The target was a bacterial 4Fe-4S ferredoxin-type domain-containing protein. Its binding site combined a helical surface (V22, N56, A58, M59, M60), neighboring loops (including P24, C54 and I64) and a strand running from T67 to R70.

Target sequence: MAKGRVTIDREQCKGCSNCISVCPTKILYLDKENMNSWGYYPAAITDMEKCIGCANCAMMCPDICITVERLDKEEGK

The binder was a nanobody, numbered here sequentially along the chain rather than by an antibody scheme.

Starting sequence: QVQLVESGGGLVQAGGSLRLSCAASGRTDSINSMGWFRQAPGKERDIVAAIMFAFDMTYYADSVKGRFTISRDNAKNTVYLQMNSLKPEDTAVYYCNALGMDDEHYRSYRSWGQGTQVTVSS

Structure prediction before any mutation:
């Protein structure tokens, strides 16, 4: 199971690919099949179960379109 | 929350150097990464450099590679941006940024500094 979940606001994403370059498990890519309404190919996720919840992708996003959630349920629960 | 205090901006001639500092306070144990964005007049804000604490990773925009160096204090609460070989196109407001993740929120959150002006004259 994934340790994190990445949510991407596709309509805010301008396809800069900064997030792709910093993902340690390499699960991010540009969705070349599904343009957003502004004409950009937004970032998307191919294999969420490999997400480790590091939030590197959120840090790199100049458009603040990425949120990362921790899915680890053992701590404090 | 995390508070960020920036310093080190100013006016410098092309080819010169500046060192920016960003000190974090507050809930600093939840910080995952810190870095610098900049916004020039008439342009969108964009990433300059970041240090991601997981895997000890750094990132540099292509336009600054080889000229800028991001580093952090071993205490993990202060980051620096050493800017060498400055060019007029580096003129911008530089914003410190921190991204945190903690057990209570389960969700990433961002904090910004107020910005510091860097002006590079020819």
């Amino acid at each position: 199971m994934a340790k994190g979940r990445v949510t991407i606001d596709r309509e805010q994403c301008k396809g800069c690919s900064n997030c792709i370059s910093v993902c340690p498990t390499k699960i991010l890519y540009l969705d070349k099949e599904n343009m957003n309404s502004w004409g950009y190919y937004p970032a998307a996720i191919t294999d969420m179960e490999k997400c480790i919840g590091c939030a590197n992708c959120a840090m790199m996003c100049p458009d603040i379109c990425i949120t990362v959630e921790r899915l680890d349920k053992e701590e404090g629960k | 929350q995390v508070q960020l205090v920036e310093s080190g901006g100013g006016l410098v001639q092309a080819g010169g150097s500046l060192r920016l500092s960003c000190a974090a306070s507050g809930r600093t144990d939840s910080i995952n990464s810190m870095g610098w964005f900049r916004q020039a007049p008439g342009k969108e804000r964009d990433i300059v450099a970041a240090i991601m604490f997981a895997f000890d990773m750094t990132y540099y925009a292509d336009s600054v590679k080889g000229r800028f160096t991001i580093s952090r204090d071993n205490a993990k609460n202060t980051v620096y941006l050493q800017m060498n070989s400055l060019k007029p196109e580096d003129t911008a407001v530089y914003y410190c940024n921190a991204l945190g993740m903690d057990d209570e929120h389960y969700r990433s959150y961002r904090s910004w500094g107020q910005g510091t002006q860097v002006t590079v004259s020819s």

The structures and binding effects described here, however plausible, were computed rather than measured. Each trial was compared with the parent sequence, meaning the best design up to that point.

## Trial 1: positions 59, 106 and 108

The substitutions were Y to F at position 59, Y to F at 106 and S to K at 108. In CDR2, Y59 had hydrogen-bonded to target N18 and packed against target V22 and M60. In CDR3, Y106 and S108 had made backbone hydrogen bonds with target R70 and V68, respectively.

The variant was predicted to bind far worse than the parent sequence. It gave no reliable pose, so the fault could not be traced to any one substitution.

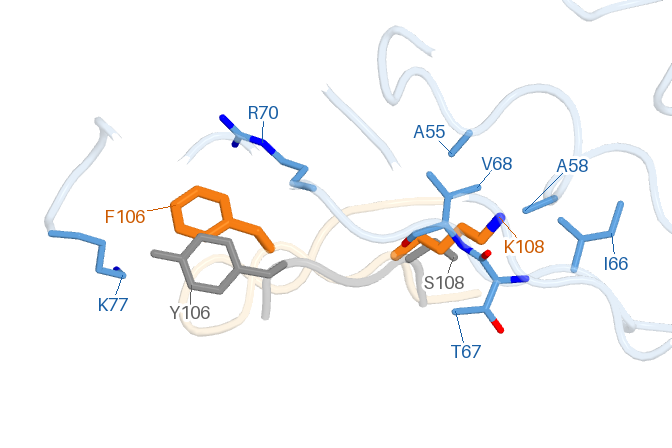
Y to F at 106 and S to K at 108 are laid onto the earlier pose near target V68 and R70, with old side chains gray, new ones orange and target residues blue. Each close-up shows one of several predicted models, with close polar atoms joined by dashes; some don't hold up in repeat predictions, and the text doesn't count them.

## Trial 2: position 106

Here the only substitution was Y to Q at position 106, whose backbone had paired with target R70.

In the model, binding appeared unaffected, and the parent sequence stayed. Q106 kept the backbone bond and lay against target R70 and K73, suggesting that the aromatic ring was dispensable.

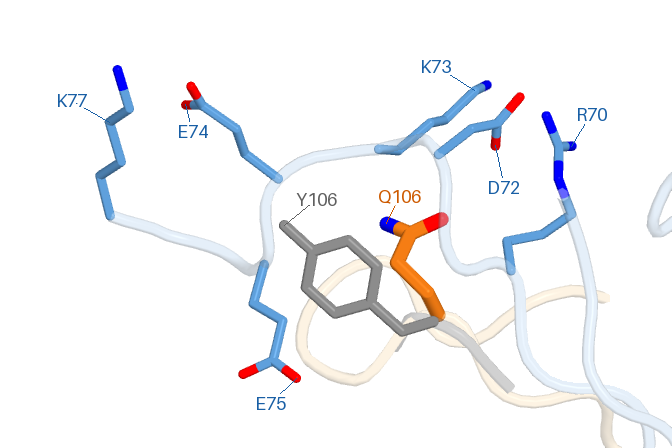
Y to Q at 106 is shown with target R70 and K73.

## Trial 3: positions 106, 108 and 110

This trial combined Y to F at position 106, S to N at 108 and R to E at 110. The first two residues had paired with the target strand, while R110 had hydrogen-bonded to the backbone of target A58 and M59 and touched target I64.

The predicted consequence was greatly weakened binding, with no trustworthy pose. Glutamate cannot donate hydrogen bonds as arginine does, but F106, shared with trial 1, and N108 were also suspects.

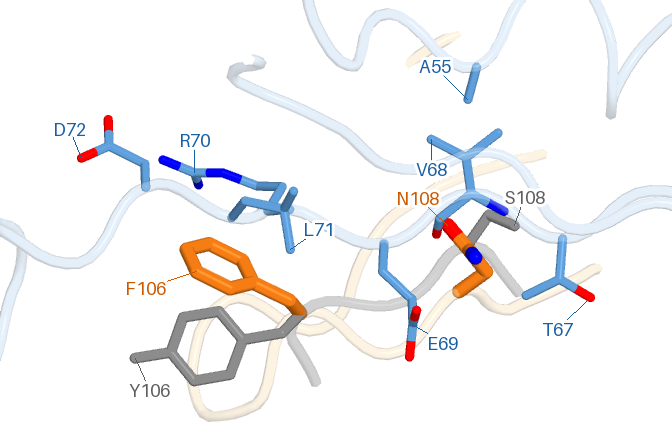
Y to F at 106 and S to N at 108 are laid onto the earlier pose beside target V68, E69 and R70.

## Trial 4: positions 99 and 108

CDR3 received L to I at position 99 and S to I at 108. L99 had rested on target A58 and M59, and S108 had hydrogen-bonded to target V68.

The pair did not alter predicted binding and was not kept. I99 lost target A58, whereas I108 retained the backbone pairing and packed against target T67 and V68. A gain and a loss may have canceled.

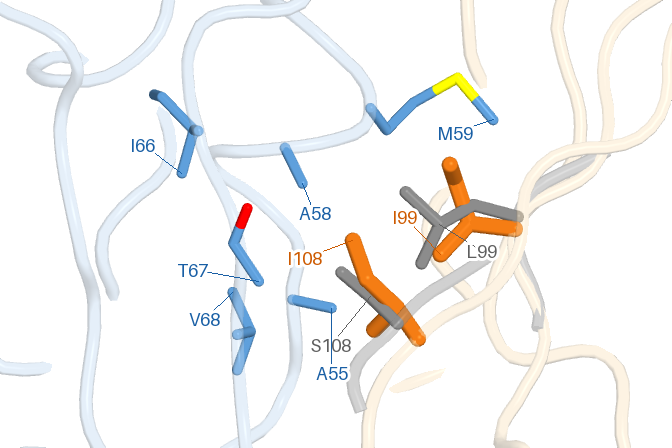
S to I at 108 and L to I at 99 are shown with target A58, M59, T67 and V68.

## Trial 5: positions 32 and 55

The substitutions were N to F at position 32 in CDR1 and F to A at 55 in CDR2. N32 had hydrogen-bonded to the backbone of target C54, and F55 had covered target P24 and I52.

Computationally, this was a large regression from the parent sequence. No dependable pose emerged to show whether added bulk at 32 or lost packing at 55 mattered more.

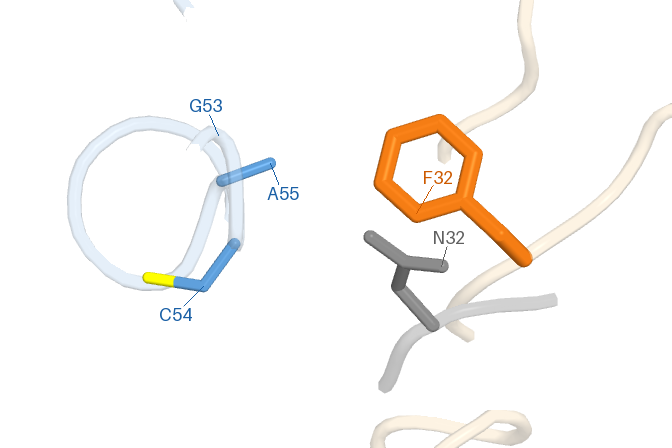
N to F at 32 is shown beside target G53, C54 and A55.

## Trial 6: positions 52, 58 and 110

This trial made M to F at position 52, T to I at 58 and R to H at 110. In CDR2, M52 had contacted target V22, N56 and M60, while T58 had no persistent partner. R110 had engaged target A58, M59 and I64.

The variant was predicted to be a better binder and became the parent sequence. F52 added target M59 to its contacts, H110 kept the bond to target A58 but merely packed against M59, and I58 stayed out of the interface. A ring plausibly filled the methionine-rich surface better, although no substitution was isolated.

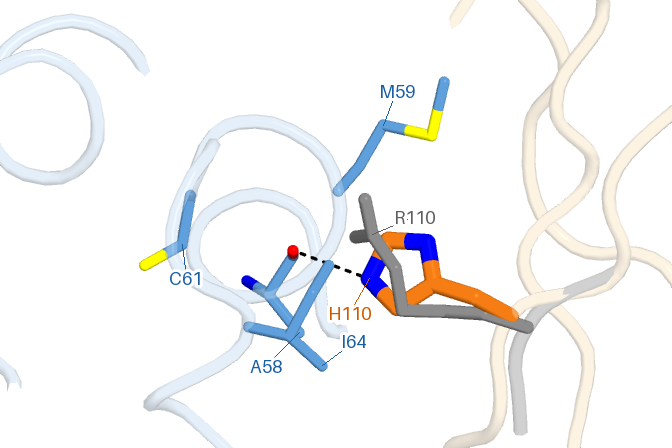
R to H at 110 is shown with target A58, M59 and I64.

## Trial 7: positions 59 and 106

Next came Y to R at position 59 and Y to Q at 106. In this parent, Y59 had leaned on target M60, and Y106 had paired with target R70 and touched K73.

The modeled pair appeared to enhance binding, and both were carried forward. R59 packed against target V22, Q106 retained the old contacts, and framework R45 gained a hydrogen bond to the backbone of target P62. The earlier neutrality of Q106 pointed toward R59, though that test had used a different parent.

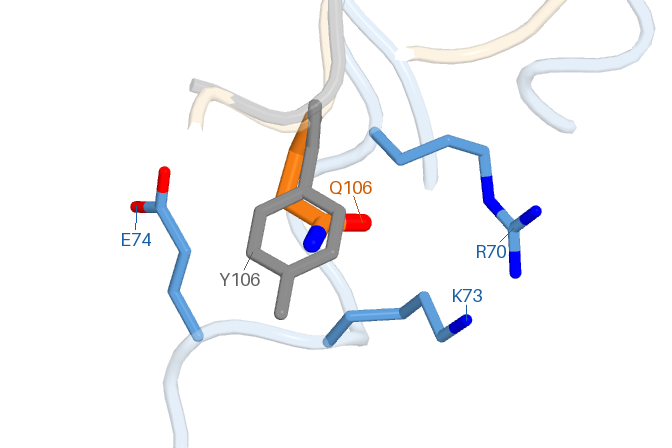
Y to Q at 106 is shown near target R70, K73 and E74.

## Trial 8: position 108

The substitution was S to D at position 108, where serine had both hydrogen-bonded to and packed against target V68.

The computed consequence was weakened binding. D108 kept the main-chain pairing and touched target T67, but lost the second hydrogen bond and the packing on V68. A carboxylate was probably ill suited to this largely nonpolar spot.

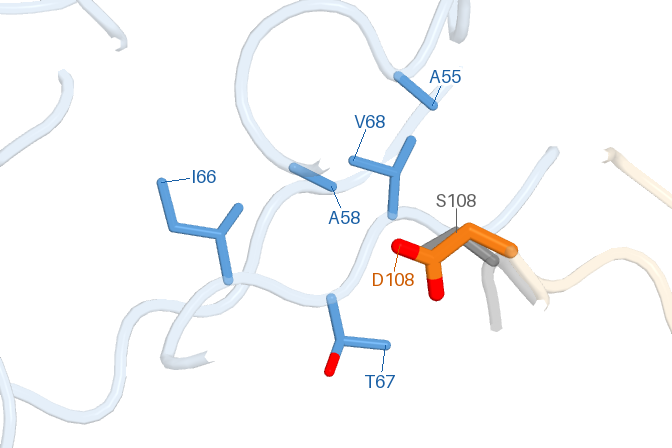
S to D at 108 is shown with target A55, T67 and V68.

## Trial 9: positions 52, 55 and 103

This trial combined F to W at position 52, F to Y at 55 and D to K at 103. F52 had contacted target V22, N56, M59 and M60, and F55 had contacted target P24, I52, C54 and N56. D103, in CDR3, had no lasting contact.

Together they sharply reduced predicted binding. W52 hydrogen-bonded to target N56 but left V22, Y55 only grazed the target, and K103 found no partner. The larger rings may have fitted poorly, but the charge reversal could not be excluded.

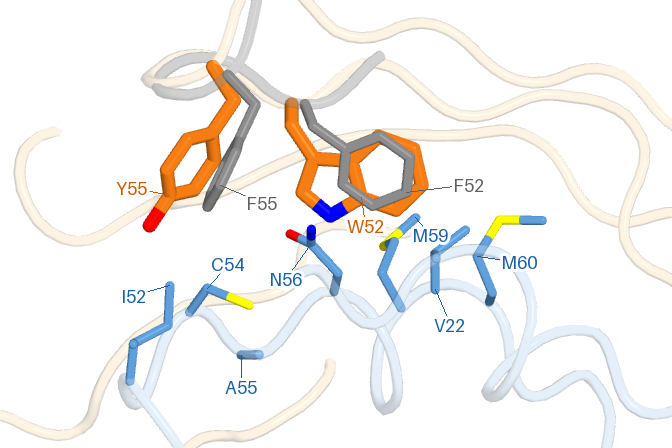
F to W at 52 and F to Y at 55 are shown with target V22, I52, N56, M59 and M60.

## Trial 10: position 106

The substitution was Q to E at position 106, where glutamine had paired with target R70 and lain against R70 and K73.

The prediction was a regression from the parent sequence. E106 made the same contacts, so these did not explain the loss. Despite two basic neighbors, it formed no salt bridge.

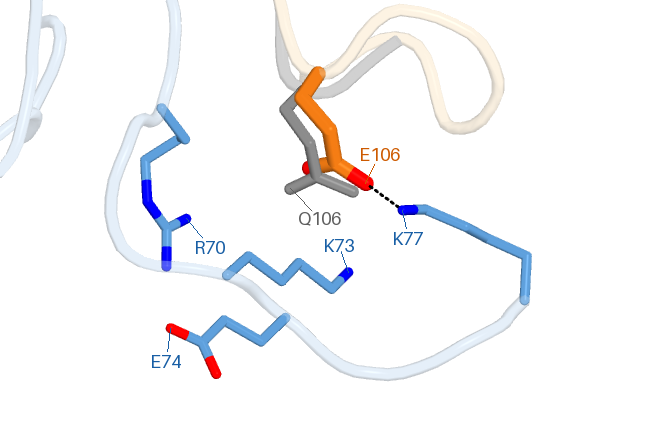
Q to E at 106 is shown with target R70, K73 and E74.

## Trial 11: position 52

F to Y at position 52 added a hydroxyl to the ring lying among target V22, N56, M59 and M60.

This variant was expected to bind far worse than the parent sequence. Y52 hydrogen-bonded to the backbone of target N56 but lost V22, and binder F55 slipped off target P24. As with tryptophan, a larger, more polar ring seemed to gain a hydrogen bond at the expense of fit.

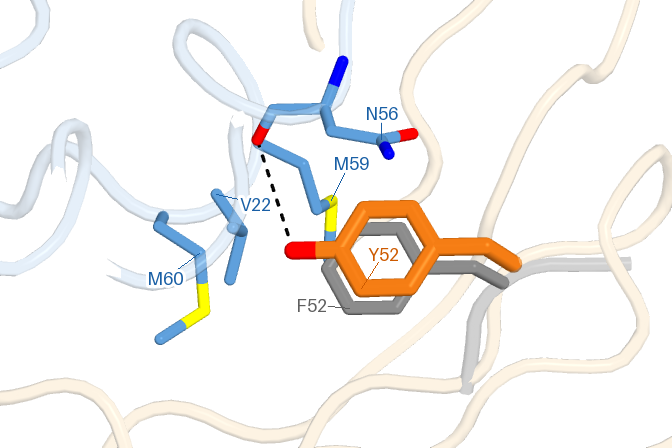
F to Y at 52 is shown with target V22, N56, M59 and M60.

## Trial 12: positions 35 and 97

The substitutions were G to S at position 35 in CDR1 and N to Y at 97 in CDR3. G35 had brushed target M59, and N97 had packed against it.

The modeled pair appeared to impair binding severely and yielded no credible pose. Both enlarged the side chains around target M59, so crowding was a likely explanation.

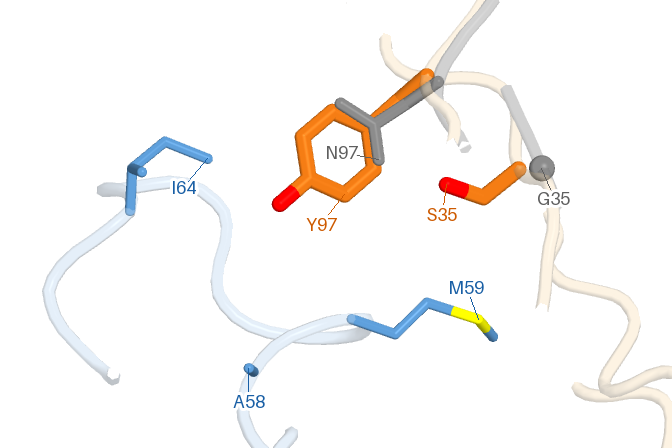
N to Y at 97 and G to S at 35 are shown with target A58, M59 and I64.

## Trial 13: position 55

F to Y at position 55 was now tried alone, replacing the ring that had covered target P24, I52, C54 and N56.

The predicted consequence was preserved binding, and the parent sequence stood. Y55 held no stable contact, while binder D103 gained a backbone bond to target G76. The packing at 55 seemed expendable, which shifted suspicion in trial 9 toward W52 or K103.

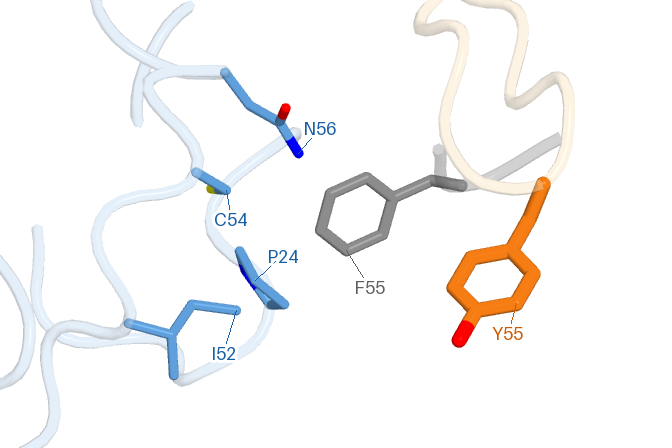
F to Y at 55 is shown with target P24, I52, C54 and N56.

## Trial 14: position 35

The substitution was G to P at position 35, which had made only glancing contact with target M59.

It greatly reduced predicted binding, and no convincing pose remained. Proline may have distorted the binder's backbone or, as suspected for serine, taken space that target M59 needed.

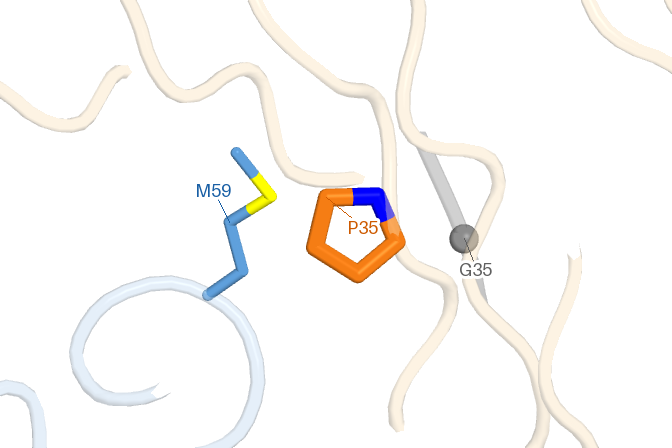
G to P at 35 is shown beside target M59.

## Trial 15: position 33

In CDR1, S to L at position 33 replaced a small residue that had packed against target M59.

The model showed a large regression from the parent sequence. L33 still touched target M59, but framework F37 no longer did. The bulkier side chain may have kept the methionine from seating fully.

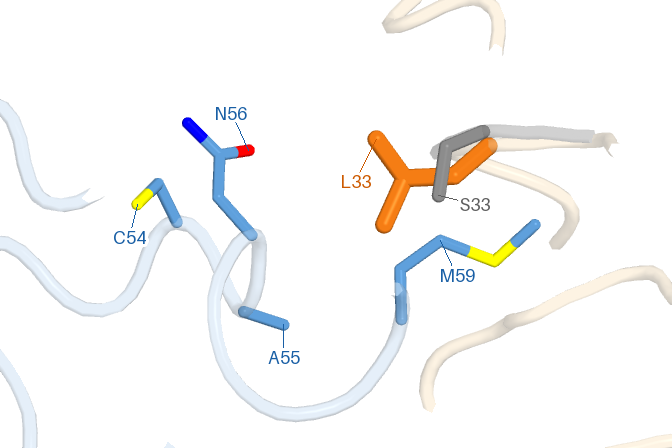
S to L at 33 is shown with target C54, N56 and M59.

## Trial 16: position 33

S to G at position 33 removed the side chain that had lain against target M59.

The variant was predicted to be a worse binder than the parent sequence. G33 scarcely reached target M59, and binder F37 again lost it. Taken with leucine, this suggested that the position needed a small side chain to support the methionine without crowding it.

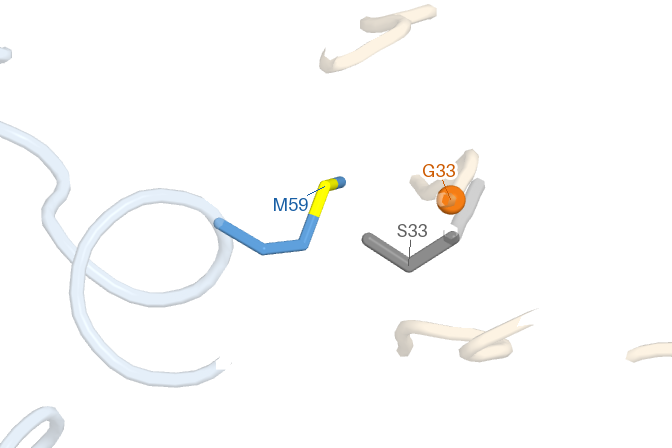
S to G at 33 is shown beside target M59.

## Trial 17: position 108

The substitution was S to F at position 108, whose serine had packed against target V68 and made two hydrogen bonds with its backbone.

In the model it appeared to enhance binding, and the variant became the parent sequence. F108 kept the main-chain pairing and spread across target A55, V68 and R70, while binder L99 also reached target A55. The ring probably buried enough nonpolar surface to outweigh the lost hydrogen bond, reaching farther than isoleucine had.

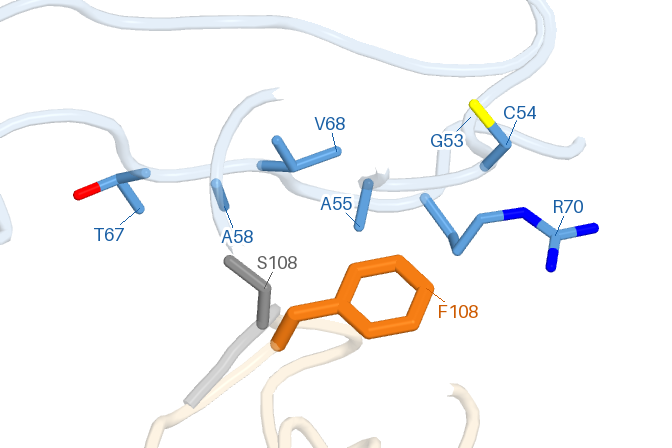
S to F at 108 is shown with target A55, V68 and R70.

## Trial 18: positions 32 and 55

The substitutions were N to T at position 32 and F to P at 55. N32 had only skimmed target C54, while F55 had covered target P24, I52, C54 and N56.

The predicted consequence was preserved binding, and neither was kept. Both new residues lacked consistent contacts, and binder F52 lost target V22, so losing that contact was not necessarily costly. Tolerance of a missing ring at 55 hinted that F32 had been the problem in trial 5.

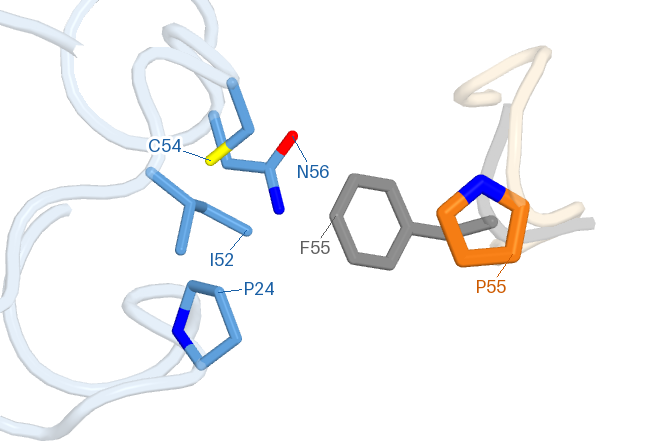
F to P at 55 is shown with target P24, I52, C54 and N56.

## What the target wanted

The best design came from trial 17 and was predicted to bind far better than the start, with moderate confidence in its modeled interface. It carried F52, I58, R59, Q106, F108 and H110.

Final sequence: QVQLVESGGGLVQAGGSLRLSCAASGRTDSINSMGWFRQAPGKERDIVAAIFFAFDMIRYADSVKGRFTISRDNAKNTVYLQMNSLKPEDTAVYYCNALGMDDEHQRFYHSWGQGTQVTVSS

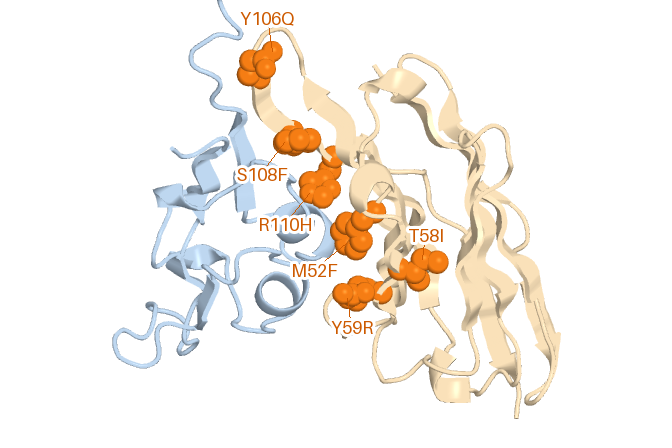
The final complex is shown with the target pale blue, the binder pale orange and the side chains that differ from the start as orange spheres.

The predictions favored a close fit around target M59, enclosed by binder S33, F37, A50, F52, N97 and L99. They favored serine at binder position 33, glycine at 35 and phenylalanine at 52, which also covered target M60. Along the target strand, they favored backbone pairing through binder positions 106 and 108, with a neutral residue at 106 and a large hydrophobic ring at 108. Binder R59 and H110 suited the flanks, though neither was tested alone, while position 55 was permissive.

The predictions disfavored crowding target M59, placing larger polar rings at binder position 52, and introducing acidic side chains at 106 or 108, even with basic target residues nearby.